# Recognition of ferrous iron transport protein A by an antibody Fv

The starting design was an antibody Fv set against ferrous iron transport protein A from Acidobacteriota, mainly over loops near the two ends of the target chain.

Target sequence: MDRTLADVADASDGRLLEIADVTGNGADSRRLREIGFCTGAPVRFIRRAPLGDPAMYELRGALMSLRRSEAQRIRVHRAGA

Starting design: VH: EVQLVESGGGLVQPGGSLRLSCAASGFTISDYYMDWVRQAPGKGLEWVADVDIKRNKIIYNQRFKGRFTLSVDRSKNTLYLQMNSLRAEDTAVYYCARESSISFAMEYWGQGTLVTVSS VL: DIQMTQSPSSLSASVGDRVTITCKASQDIDKALAWYQQKPGKAPKLLIYSASKLQTGVPSRFSGSGSGTDFTLTISSLQPEDFATYYCQQIYDNLPTFGQGTKVEIK

This is the structural model for those sequences.
């Protein structure tokens, strides 16, 4: 079962992940897809902010900051070979 | 309670074939990455293959590609390793393992089944 | 393939000693490293994931550190039940590899 980016976060630290999909059809979900959270895109956890949220991720080489509520919309799995 | 039970090991002649089973209980195997890992007597661990059952995506250690085939029976919640053209160097204990859905480390292991390839 | 080299191959120590085992990767693997304990005749048991995170149920005397290429497993006060072989494993890519193992013997 695919977990969300929020679920795996620092538990998968150092591991390259791959976007399965972004859930939902609202404006927030559309914005995530527009900035690059698309099926097959590589993503990895970088670090949490000192207060624990937001967290920094690398999406296709670019650093992105996401709050937990945003990361909870992004399903991921291990990057393919 | 998560359990993995390997079976099907035994003595086989070089060039022979053997099918190993890994029966899983306490979880649905299609929800996790599942692995085969082997250990020759007195030696270290060697990764054989894994599968993303939901996506039907199998990755083999290239040392075994063409001789070993991983398959799944979802209705029996069971993972298989078909081993063909066996050689003495394939003598090992074969373990199945379940990866954590979060860290992807191998968090649950079976007890292993011994395969001995000898004339 | 990413090669994992452990040292030492074996060591002897007394109960209560601090034990350190190292693992070196042939390339930068960030923190994508796991440590396993294996007792004779048993399956491996996961101790550490993501280089430094303790698996549930593992005693706090075990700890891991490192990132990049150099990693360390430490047992702060060796206990009789810690007699085992320890393996590191990179999980950076989809072709995971194990170190050759470190056997810890208790004097």
């Amino acid at each position: 079962m695919d977990r969300t980016l929020a679920d795996v976060a620092d538990a998968s630290d150092g591991r390259l992940l791959e976007i399965a999909d972004v859930t939902g059809n609202g404006a927030d979900s559309r914005r995530l897809r527009e900035i690059g959270f698309c099926t097959g895109a590589p993503v990895r956890f970088i670090r949490r902010a000192p207060l624990g949220d937001p967290a920094m991720y690398e999406l296709r080489g670019a650093l992105m900051s996401l709050r937990r509520s945003e990361a909870q919309r992004i399903r991921v799995h291990r990057a393919g070979a | 309670e998560v359990q993995l039970v390997e079976s099907g090991g035994g003595l086989v002649q070089p060039g022979g074939s053997l099918r190993l089973s890994c029966a899983a209980s306490g979880f649905t195997i299609s929800d996790y990455y599942m692995d085969w890992v082997r250990q020759a007597p007195g030696k270290g661990l060697e990764w054989v293959a894994d599968v993303d059952i939901k996506r039907n995506k199998i990755i083999y250690n290239q040392r075994f590609k063409g001789r070993f085939t991983l398959s799944v029976d979802r209705s029996k919640n069971t993972l298989y390793l078909q081993m063909n053209s066996l050689r003495a160097e394939d003598t090992a204990v074969y373990y199945c393992a379940r990866e954590s859905s979060i860290s992807f480390a191998m968090e649950y292991w079976g007890q292993g089944t011994l395969v001995t390839v000898s004339s | 393939d990413i090669q994992m080299t452990q040292s030492p191959s074996s060591l002897s120590a007394s109960v209560g000693d601090r034990v350190t085992i190292t693992c070196k990767a042939s390339q930068d693997i960030d923190k994508a490293l796991a440590w396993y304990q294996q007792k004779p005749g048993k399956a491996p048991k996961l101790l550490i994931y993501s280089a430094s995170k303790l698996q549930t149920g593992v005693p706090s005397r075990f700890s891991g550190s490192g990132s990049g290429t150099d990693f360390t497993l430490t047992i702060s006060s060796l206990q009789p039940e810690d007699f085992a072989t320890y393996y590191c494993q990179q999980i950076y890519d989809n072709l995971p590899t194990f170190g050759q193992g470190t056997k810890v013997e208790i004097k």

Numbering is sequential along each chain; residues marked heavy or light belong to the antibody, and all others to the target. The structures and outcomes described here were computed from a structural model and remain unverified by experiment.

Heavy Asp50 and heavy Glu99 formed salt bridges with Arg78, heavy Arg55 paired with Asp2, and heavy Phe104 lay against Ser12, Arg15, Leu17 and Arg78. The light chain covered much of the loop from Asp10 to Arg15. This design was the first reference, and each mutant was built from and compared with the reference of the moment.

## 1. Light p.Ala32Thr and p.Pro96Leu

With light p.Ala32Thr and p.Pro96Leu, predicted engagement with the target faded. Light Ala32 in CDR-L1 had grazed Asp13 and Arg15, while light Pro96 in CDR-L3 had made no lasting contact. Branched threonine may have crowded the target loop, but the mutant could not be placed reliably, leaving the cause open. The reference was retained.

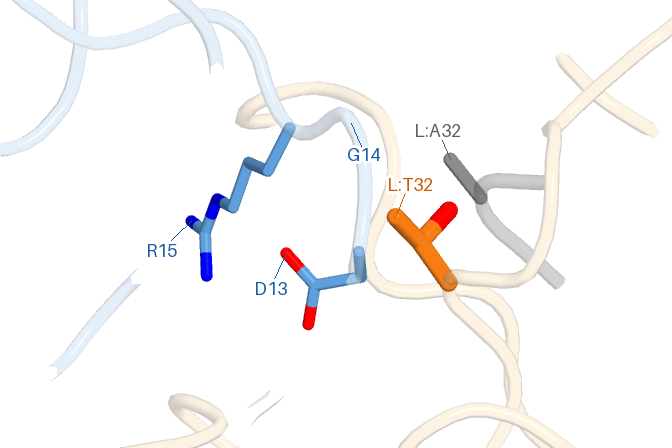
Light p.Ala32Thr beside Asp13, Gly14 and Arg15, with the old side chain gray, the new one orange and target residues blue. These views use one predicted model apiece and draw its polar contacts as dashes; the text counts only contacts that most of the models share.

## 2. Light p.Asp30Asn and p.Ile91Asp

When light p.Asp30Asn and p.Ile91Asp were introduced, the modelled complex was weaker. Light Asp30 had rested on Gly14, close to the like charge of Asp13, and light Ile91 had hydrogen-bonded to Arg15 through its backbone. Removing an acid near an acid and adding one near an arginine were both chemically reasonable, so these contacts did not explain the loss. No dependable pose emerged, and the pair was dropped.

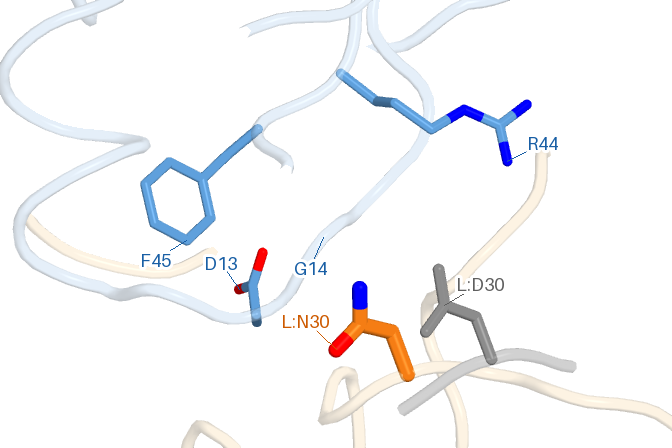
Light p.Asp30Asn with target Asp13, Gly14, Arg44 and Phe45.

## 3. Light p.Ser50Arg and p.Lys53Gln

All told, the light p.Ser50Arg and p.Lys53Gln mutant was predicted to bind more weakly and was set aside. In CDR-L2, light Ser50 had hydrogen-bonded to the Ala11 backbone and light Lys53 had leaned on Asp10. A long arginine may not have reproduced serine's short bond, and glutamine removed a positive charge beside an acid, although the new arrangement was uncertain.

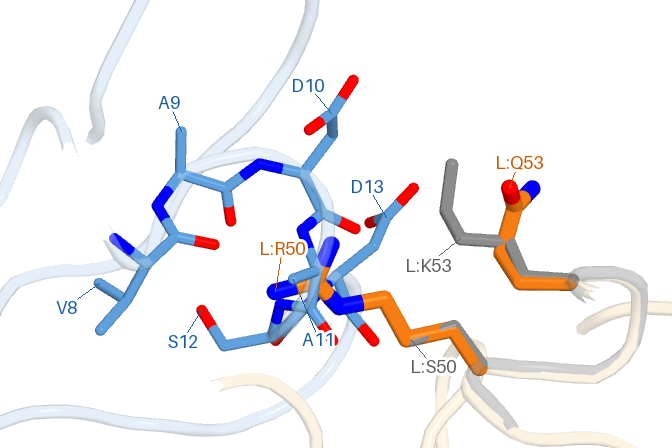
Light p.Ser50Arg and p.Lys53Gln laid onto the earlier pose, beside target Val8 through Asp13.

## 4. Heavy p.Asp50Gln and p.Arg55His

After heavy p.Asp50Gln and p.Arg55His, the computed interface was far less stable. Both CDR-H2 residues had formed salt bridges, heavy Asp50 with Arg78 and heavy Arg55 with Asp2; the latter also touched His77. Their largely neutral replacements probably gave up both charge pairs, and no convincing pose was found. The reference stood.

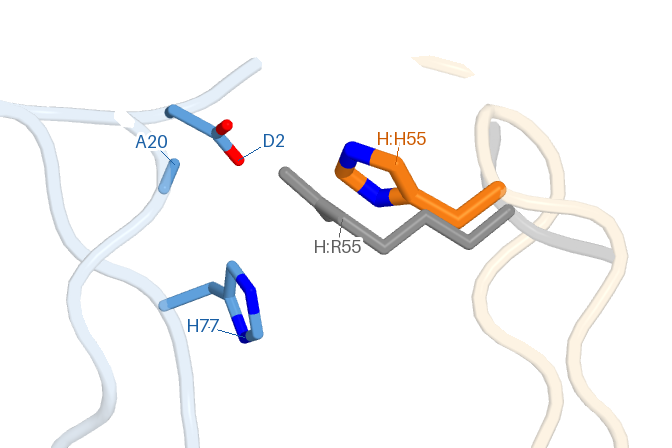
Heavy p.Arg55His laid onto the earlier pose, with target Asp2, Ala20 and His77.

## 5. Heavy p.Phe104Thr and light p.Ser50Trp

With heavy p.Phe104Thr and light p.Ser50Trp, predicted engagement remained about steady. In CDR-H3, threonine traded the broad packing of phenylalanine for a hydrogen bond and contact with Arg15. Light Trp50 lost the bond to Ala11 but lay against Asp13 and Arg15, while heavy Glu99 lost its bridge to Arg78. Gains and losses apparently cancelled, and neither substitution was kept.

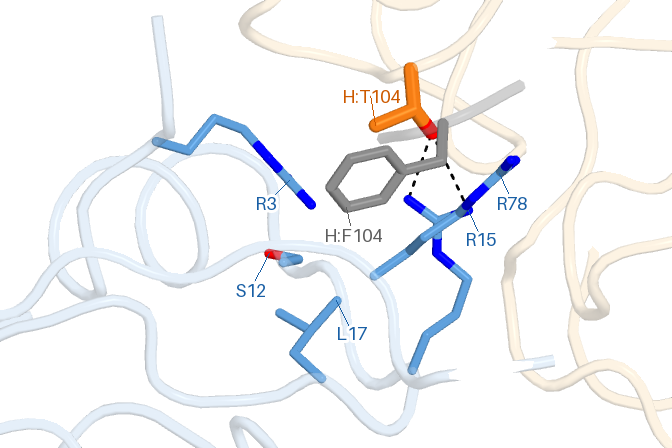
Heavy p.Phe104Thr among target Arg3, Ser12, Arg15, Leu17 and Arg78.

## 6. Heavy p.Phe104Asn and light p.Tyr49His

When heavy p.Phe104Asn and light p.Tyr49His were introduced, the modelled complex was about as tight as before. Heavy Asn104 hydrogen-bonded to Arg3 and Asp13, while light His49, a framework residue, lost tyrosine's contact with Ala11. The antibody shifted, and heavy Asp50 and heavy Glu99 gained salt bridges with Arg15. Polar contacts may thus have compensated for lost aromatic packing. The reference was unchanged.

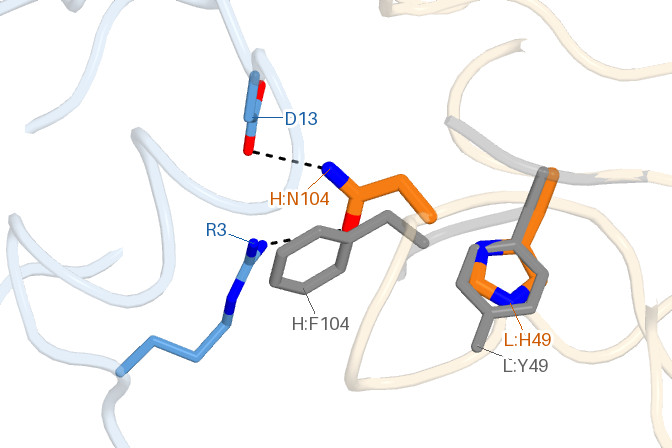
Heavy p.Phe104Asn and light p.Tyr49His with target Arg3 and Asp13, the old binder laid onto the new pose.

## 7. Light p.Asp30Trp and p.Asp93Gln

On balance, the light p.Asp30Trp and p.Asp93Gln mutant was predicted to bind much like the reference and did not replace it. Tryptophan removed the charge near Asp13 and spread across Gly14, Arg44 and Ile46. Light Gln93, however, only brushed Arg15, where there had been a backbone hydrogen bond, and that loss may have offset the added packing.

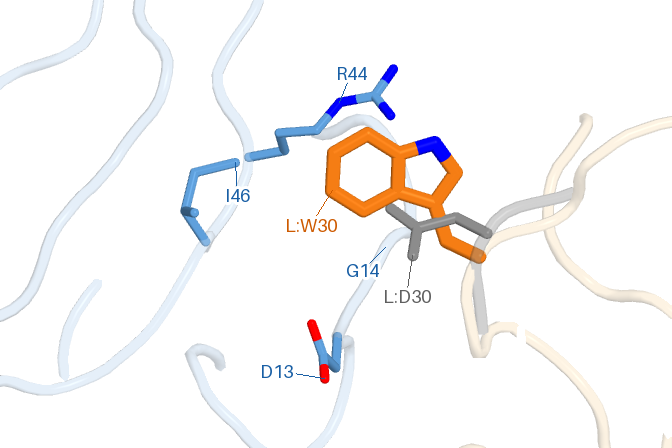
Light p.Asp30Trp with target Asp13, Gly14, Arg44 and Ile46.

## 8. Light p.Asp30Asn and p.Pro96Leu

After light p.Asp30Asn and p.Pro96Leu, the computed interface was more stable, and this mutant became the reference. Light Asn30 settled against Asp13 and Gly14 and hydrogen-bonded to the backbones of Phe45 and Ile46. The neutral amide plausibly relieved repulsion while supplying a donor that aspartate lacked. Light Leu96 only skimmed Arg15. Each substitution had earlier belonged to a poorer mutant, suggesting that its value depended on its partner.

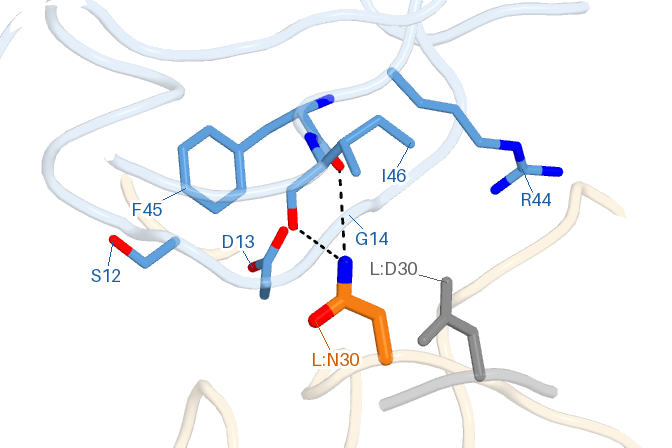
Light p.Asp30Asn with target Asp13, Gly14, Phe45 and Ile46.

## 9. Heavy p.Ile59Phe and light p.Ala32Arg

With heavy p.Ile59Phe and light p.Ala32Arg, predicted engagement faded sharply, and both were discarded. Heavy Ile59 had touched Gly80, and light Ala32 had sat against Asp13, joined backbone to backbone by a hydrogen bond. So close an approach probably left little room for arginine, though without a trustworthy pose the larger phenylalanine could not be cleared.

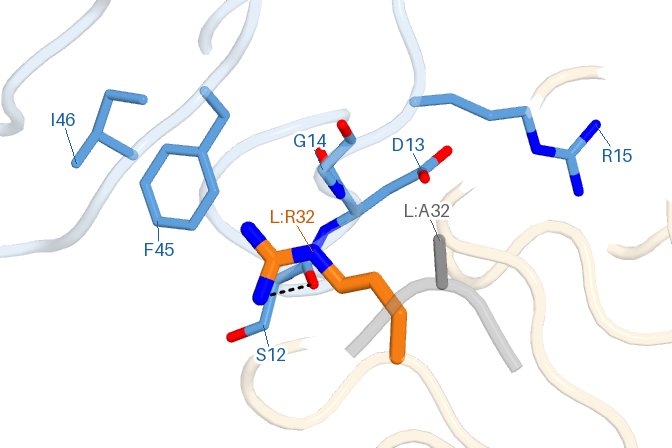
Light p.Ala32Arg with target Ser12 through Arg15, Phe45 and Ile46.

## 10. Heavy p.Lys57Ile and light p.Asp93Gln

When heavy p.Lys57Ile and light p.Asp93Gln were introduced, the modelled complex was weaker. Heavy Lys57 in CDR-H2 had scarcely reached Gly80 and Ala81, whereas isoleucine rested on Gly80. Light residue 93 stayed at the fringe of Arg15. These small changes did not account for the decline, and the reference held.

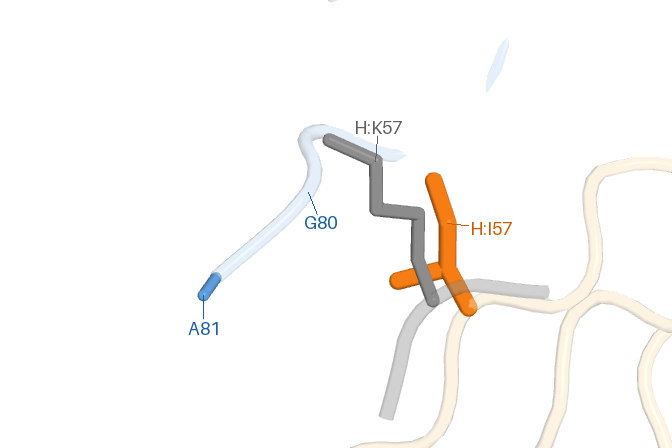
Heavy p.Lys57Ile beside target Gly80 and Ala81.

## 11. Light p.Ser50Gln and p.Tyr92Gly

All told, the light p.Ser50Gln and p.Tyr92Gly mutant was expected to bind far more weakly and was abandoned. Light Ser50 had hydrogen-bonded to Ala11 and Asp13. Light Tyr92 had lain on Gly14 and Arg44, its backbone bonding to Leu16 and Arg44. Glycine removed the ring and may have loosened CDR-L3, while glutamine may have been too long for serine's bonds. The mutant's position remained unresolved.

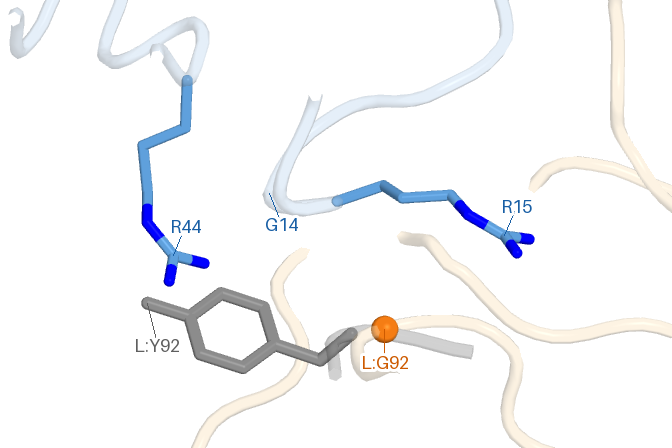
Light p.Tyr92Gly with target Gly14, Arg15 and Arg44.

## 12. Heavy p.Tyr33Thr and light p.Ile91Asp

After heavy p.Tyr33Thr and light p.Ile91Asp, the computed interface was more stable, giving a new reference. In CDR-H1, heavy Tyr33 had contacted Arg78; the smaller threonine hydrogen-bonded to Arg3 instead. Light Asp91 kept the backbone bond to Arg15 and added a salt bridge that isoleucine could not make. The antibody shifted, bringing heavy Asp52 to His77 and heavy Arg55 to Ala20 and Asp21. Charge pairing and repositioning may both have helped, so neither substitution could be credited alone.

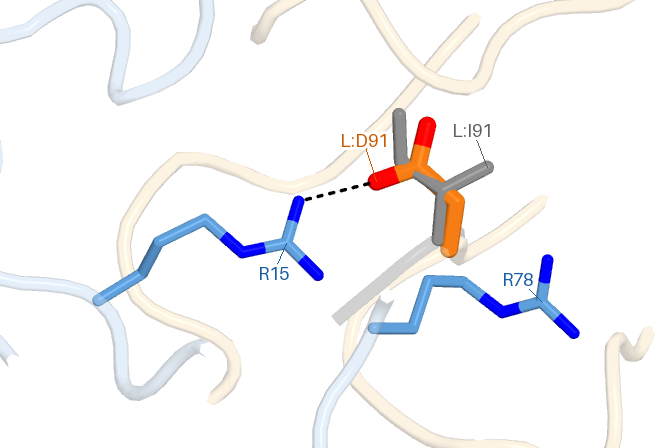
Light p.Ile91Asp with target Arg15 and Arg78, the old binder laid onto the new pose.

## 13. Heavy p.Arg55Leu and p.Glu99Asp

With heavy p.Arg55Leu and p.Glu99Asp, predicted engagement fell steeply. Heavy Arg55 had bridged to Asp2 and Asp21, whereas leucine merely lay against His77 in an altered pose. Heavy Glu99 had paired with Arg3 and Arg78, but the shorter aspartate held only Arg78. Lost charge and lost reach were plausible causes, and the reference was kept.

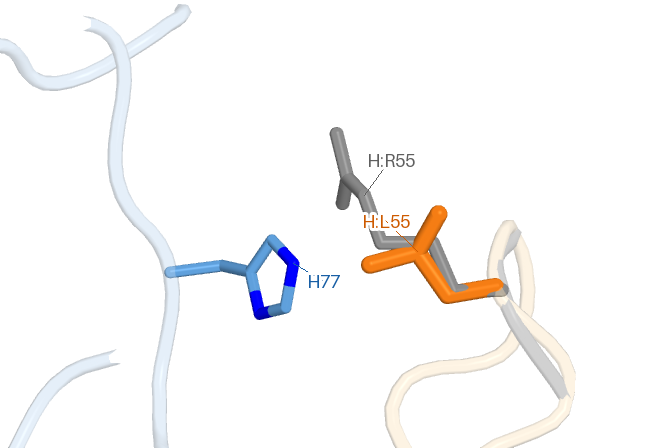
Heavy p.Arg55Leu with target His77, the old binder laid onto the new pose.

## 14. Light p.Asn30Thr and p.Leu96Ile

When light p.Asn30Thr and p.Leu96Ile were introduced, the modelled complex was tighter and became the reference. Light Thr30 gave up asparagine's contacts with Asp13 but stayed against Arg15, and light Ile96 met Arg78 as leucine had. The gains lay elsewhere: heavy Tyr32 reached Met1, light Tyr92 reached Arg15, and the light Asn94 backbone bonded to Arg78. The two beta-branched residues may have acted indirectly by shaping their loops.

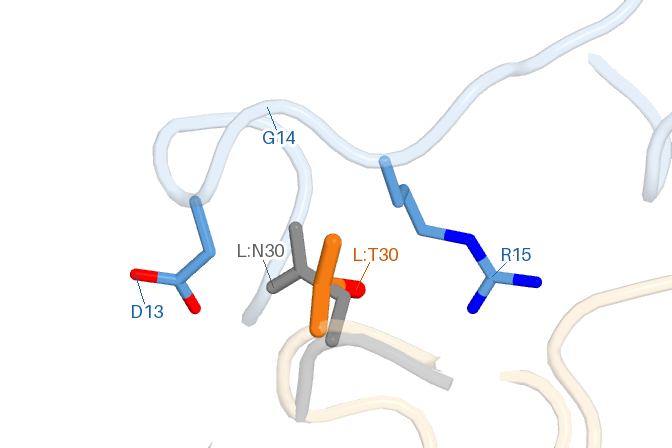
Light p.Asn30Thr beside target Asp13, Gly14 and Arg15.

## 15. Heavy p.Asp50Lys and light p.Ile96Val

Overall, the heavy p.Asp50Lys and light p.Ile96Val mutant was predicted to bind far more weakly and was not kept. Lysine replaced the salt bridge to Arg78 with a like charge, and the shorter valine no longer reached that arginine consistently. The antibody moved, losing the bonds from heavy Thr33 to Arg3 and heavy Asp52 to His77. Repulsion was a likely contributor, though it was not tested alone.

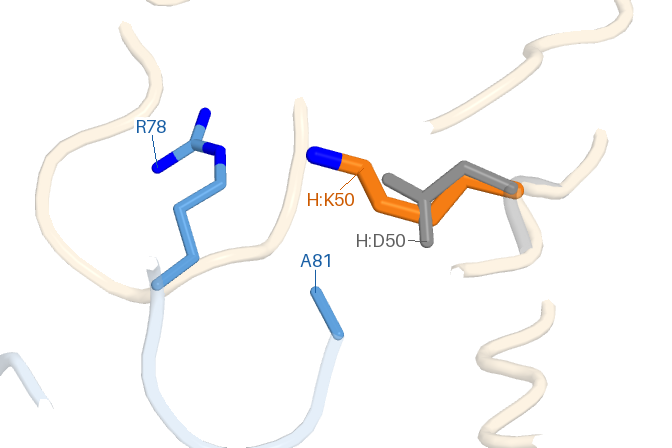
Heavy p.Asp50Lys with target Arg78 and Ala81, the old binder laid onto the new pose.

## The final design and the target's preferences

Mutant 14 was the best design, predicted to be far better than the start, and its interface was modelled with confidence. It carried heavy p.Tyr33Thr and light p.Asp30Thr, p.Ile91Asp and p.Pro96Ile.

Final design: VH: EVQLVESGGGLVQPGGSLRLSCAASGFTISDYTMDWVRQAPGKGLEWVADVDIKRNKIIYNQRFKGRFTLSVDRSKNTLYLQMNSLRAEDTAVYYCARESSISFAMEYWGQGTLVTVSS VL: DIQMTQSPSSLSASVGDRVTITCKASQDITKALAWYQQKPGKAPKLLIYSASKLQTGVPSRFSGSGSGTDFTLTISSLQPEDFATYYCQQDYDNLITFGQGTKVEIK

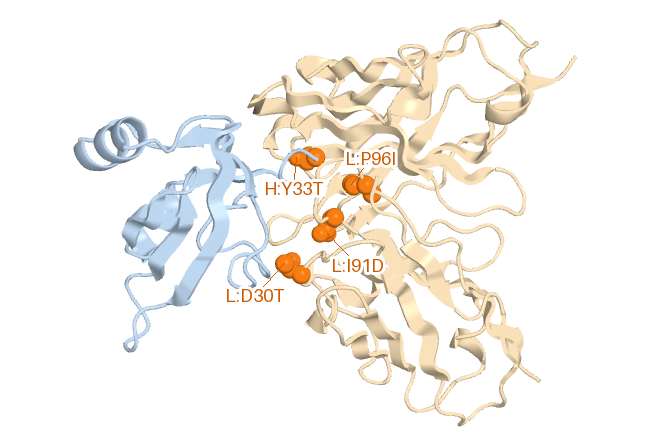
The final complex, with the target pale blue, the binder pale orange and side chains that differ from the start as orange spheres.

The predictions favored acids facing the target's arginines: heavy Asp50 at Arg78, the longer heavy Glu99 between Arg3 and Arg78, and light Asp91 at Arg15, in company with heavy Thr33. Bases suited the acidic strand, with heavy Arg55 at Asp21 and heavy Lys57 at Glu18. A compact neutral residue was favored at light 30, together with an aliphatic residue at light 96 long enough to reach Arg78. Heavy Phe104 packed broadly, yet polar replacements were tolerated in the starting background.

The predictions disfavored mutants that neutralized or reversed the CDR-H2 charges, enlarged light Ala32, stripped light Tyr92 to glycine, or put arginine or glutamine at light 50. Because substitutions always came in pairs, these preferences applied most securely to the combinations tested.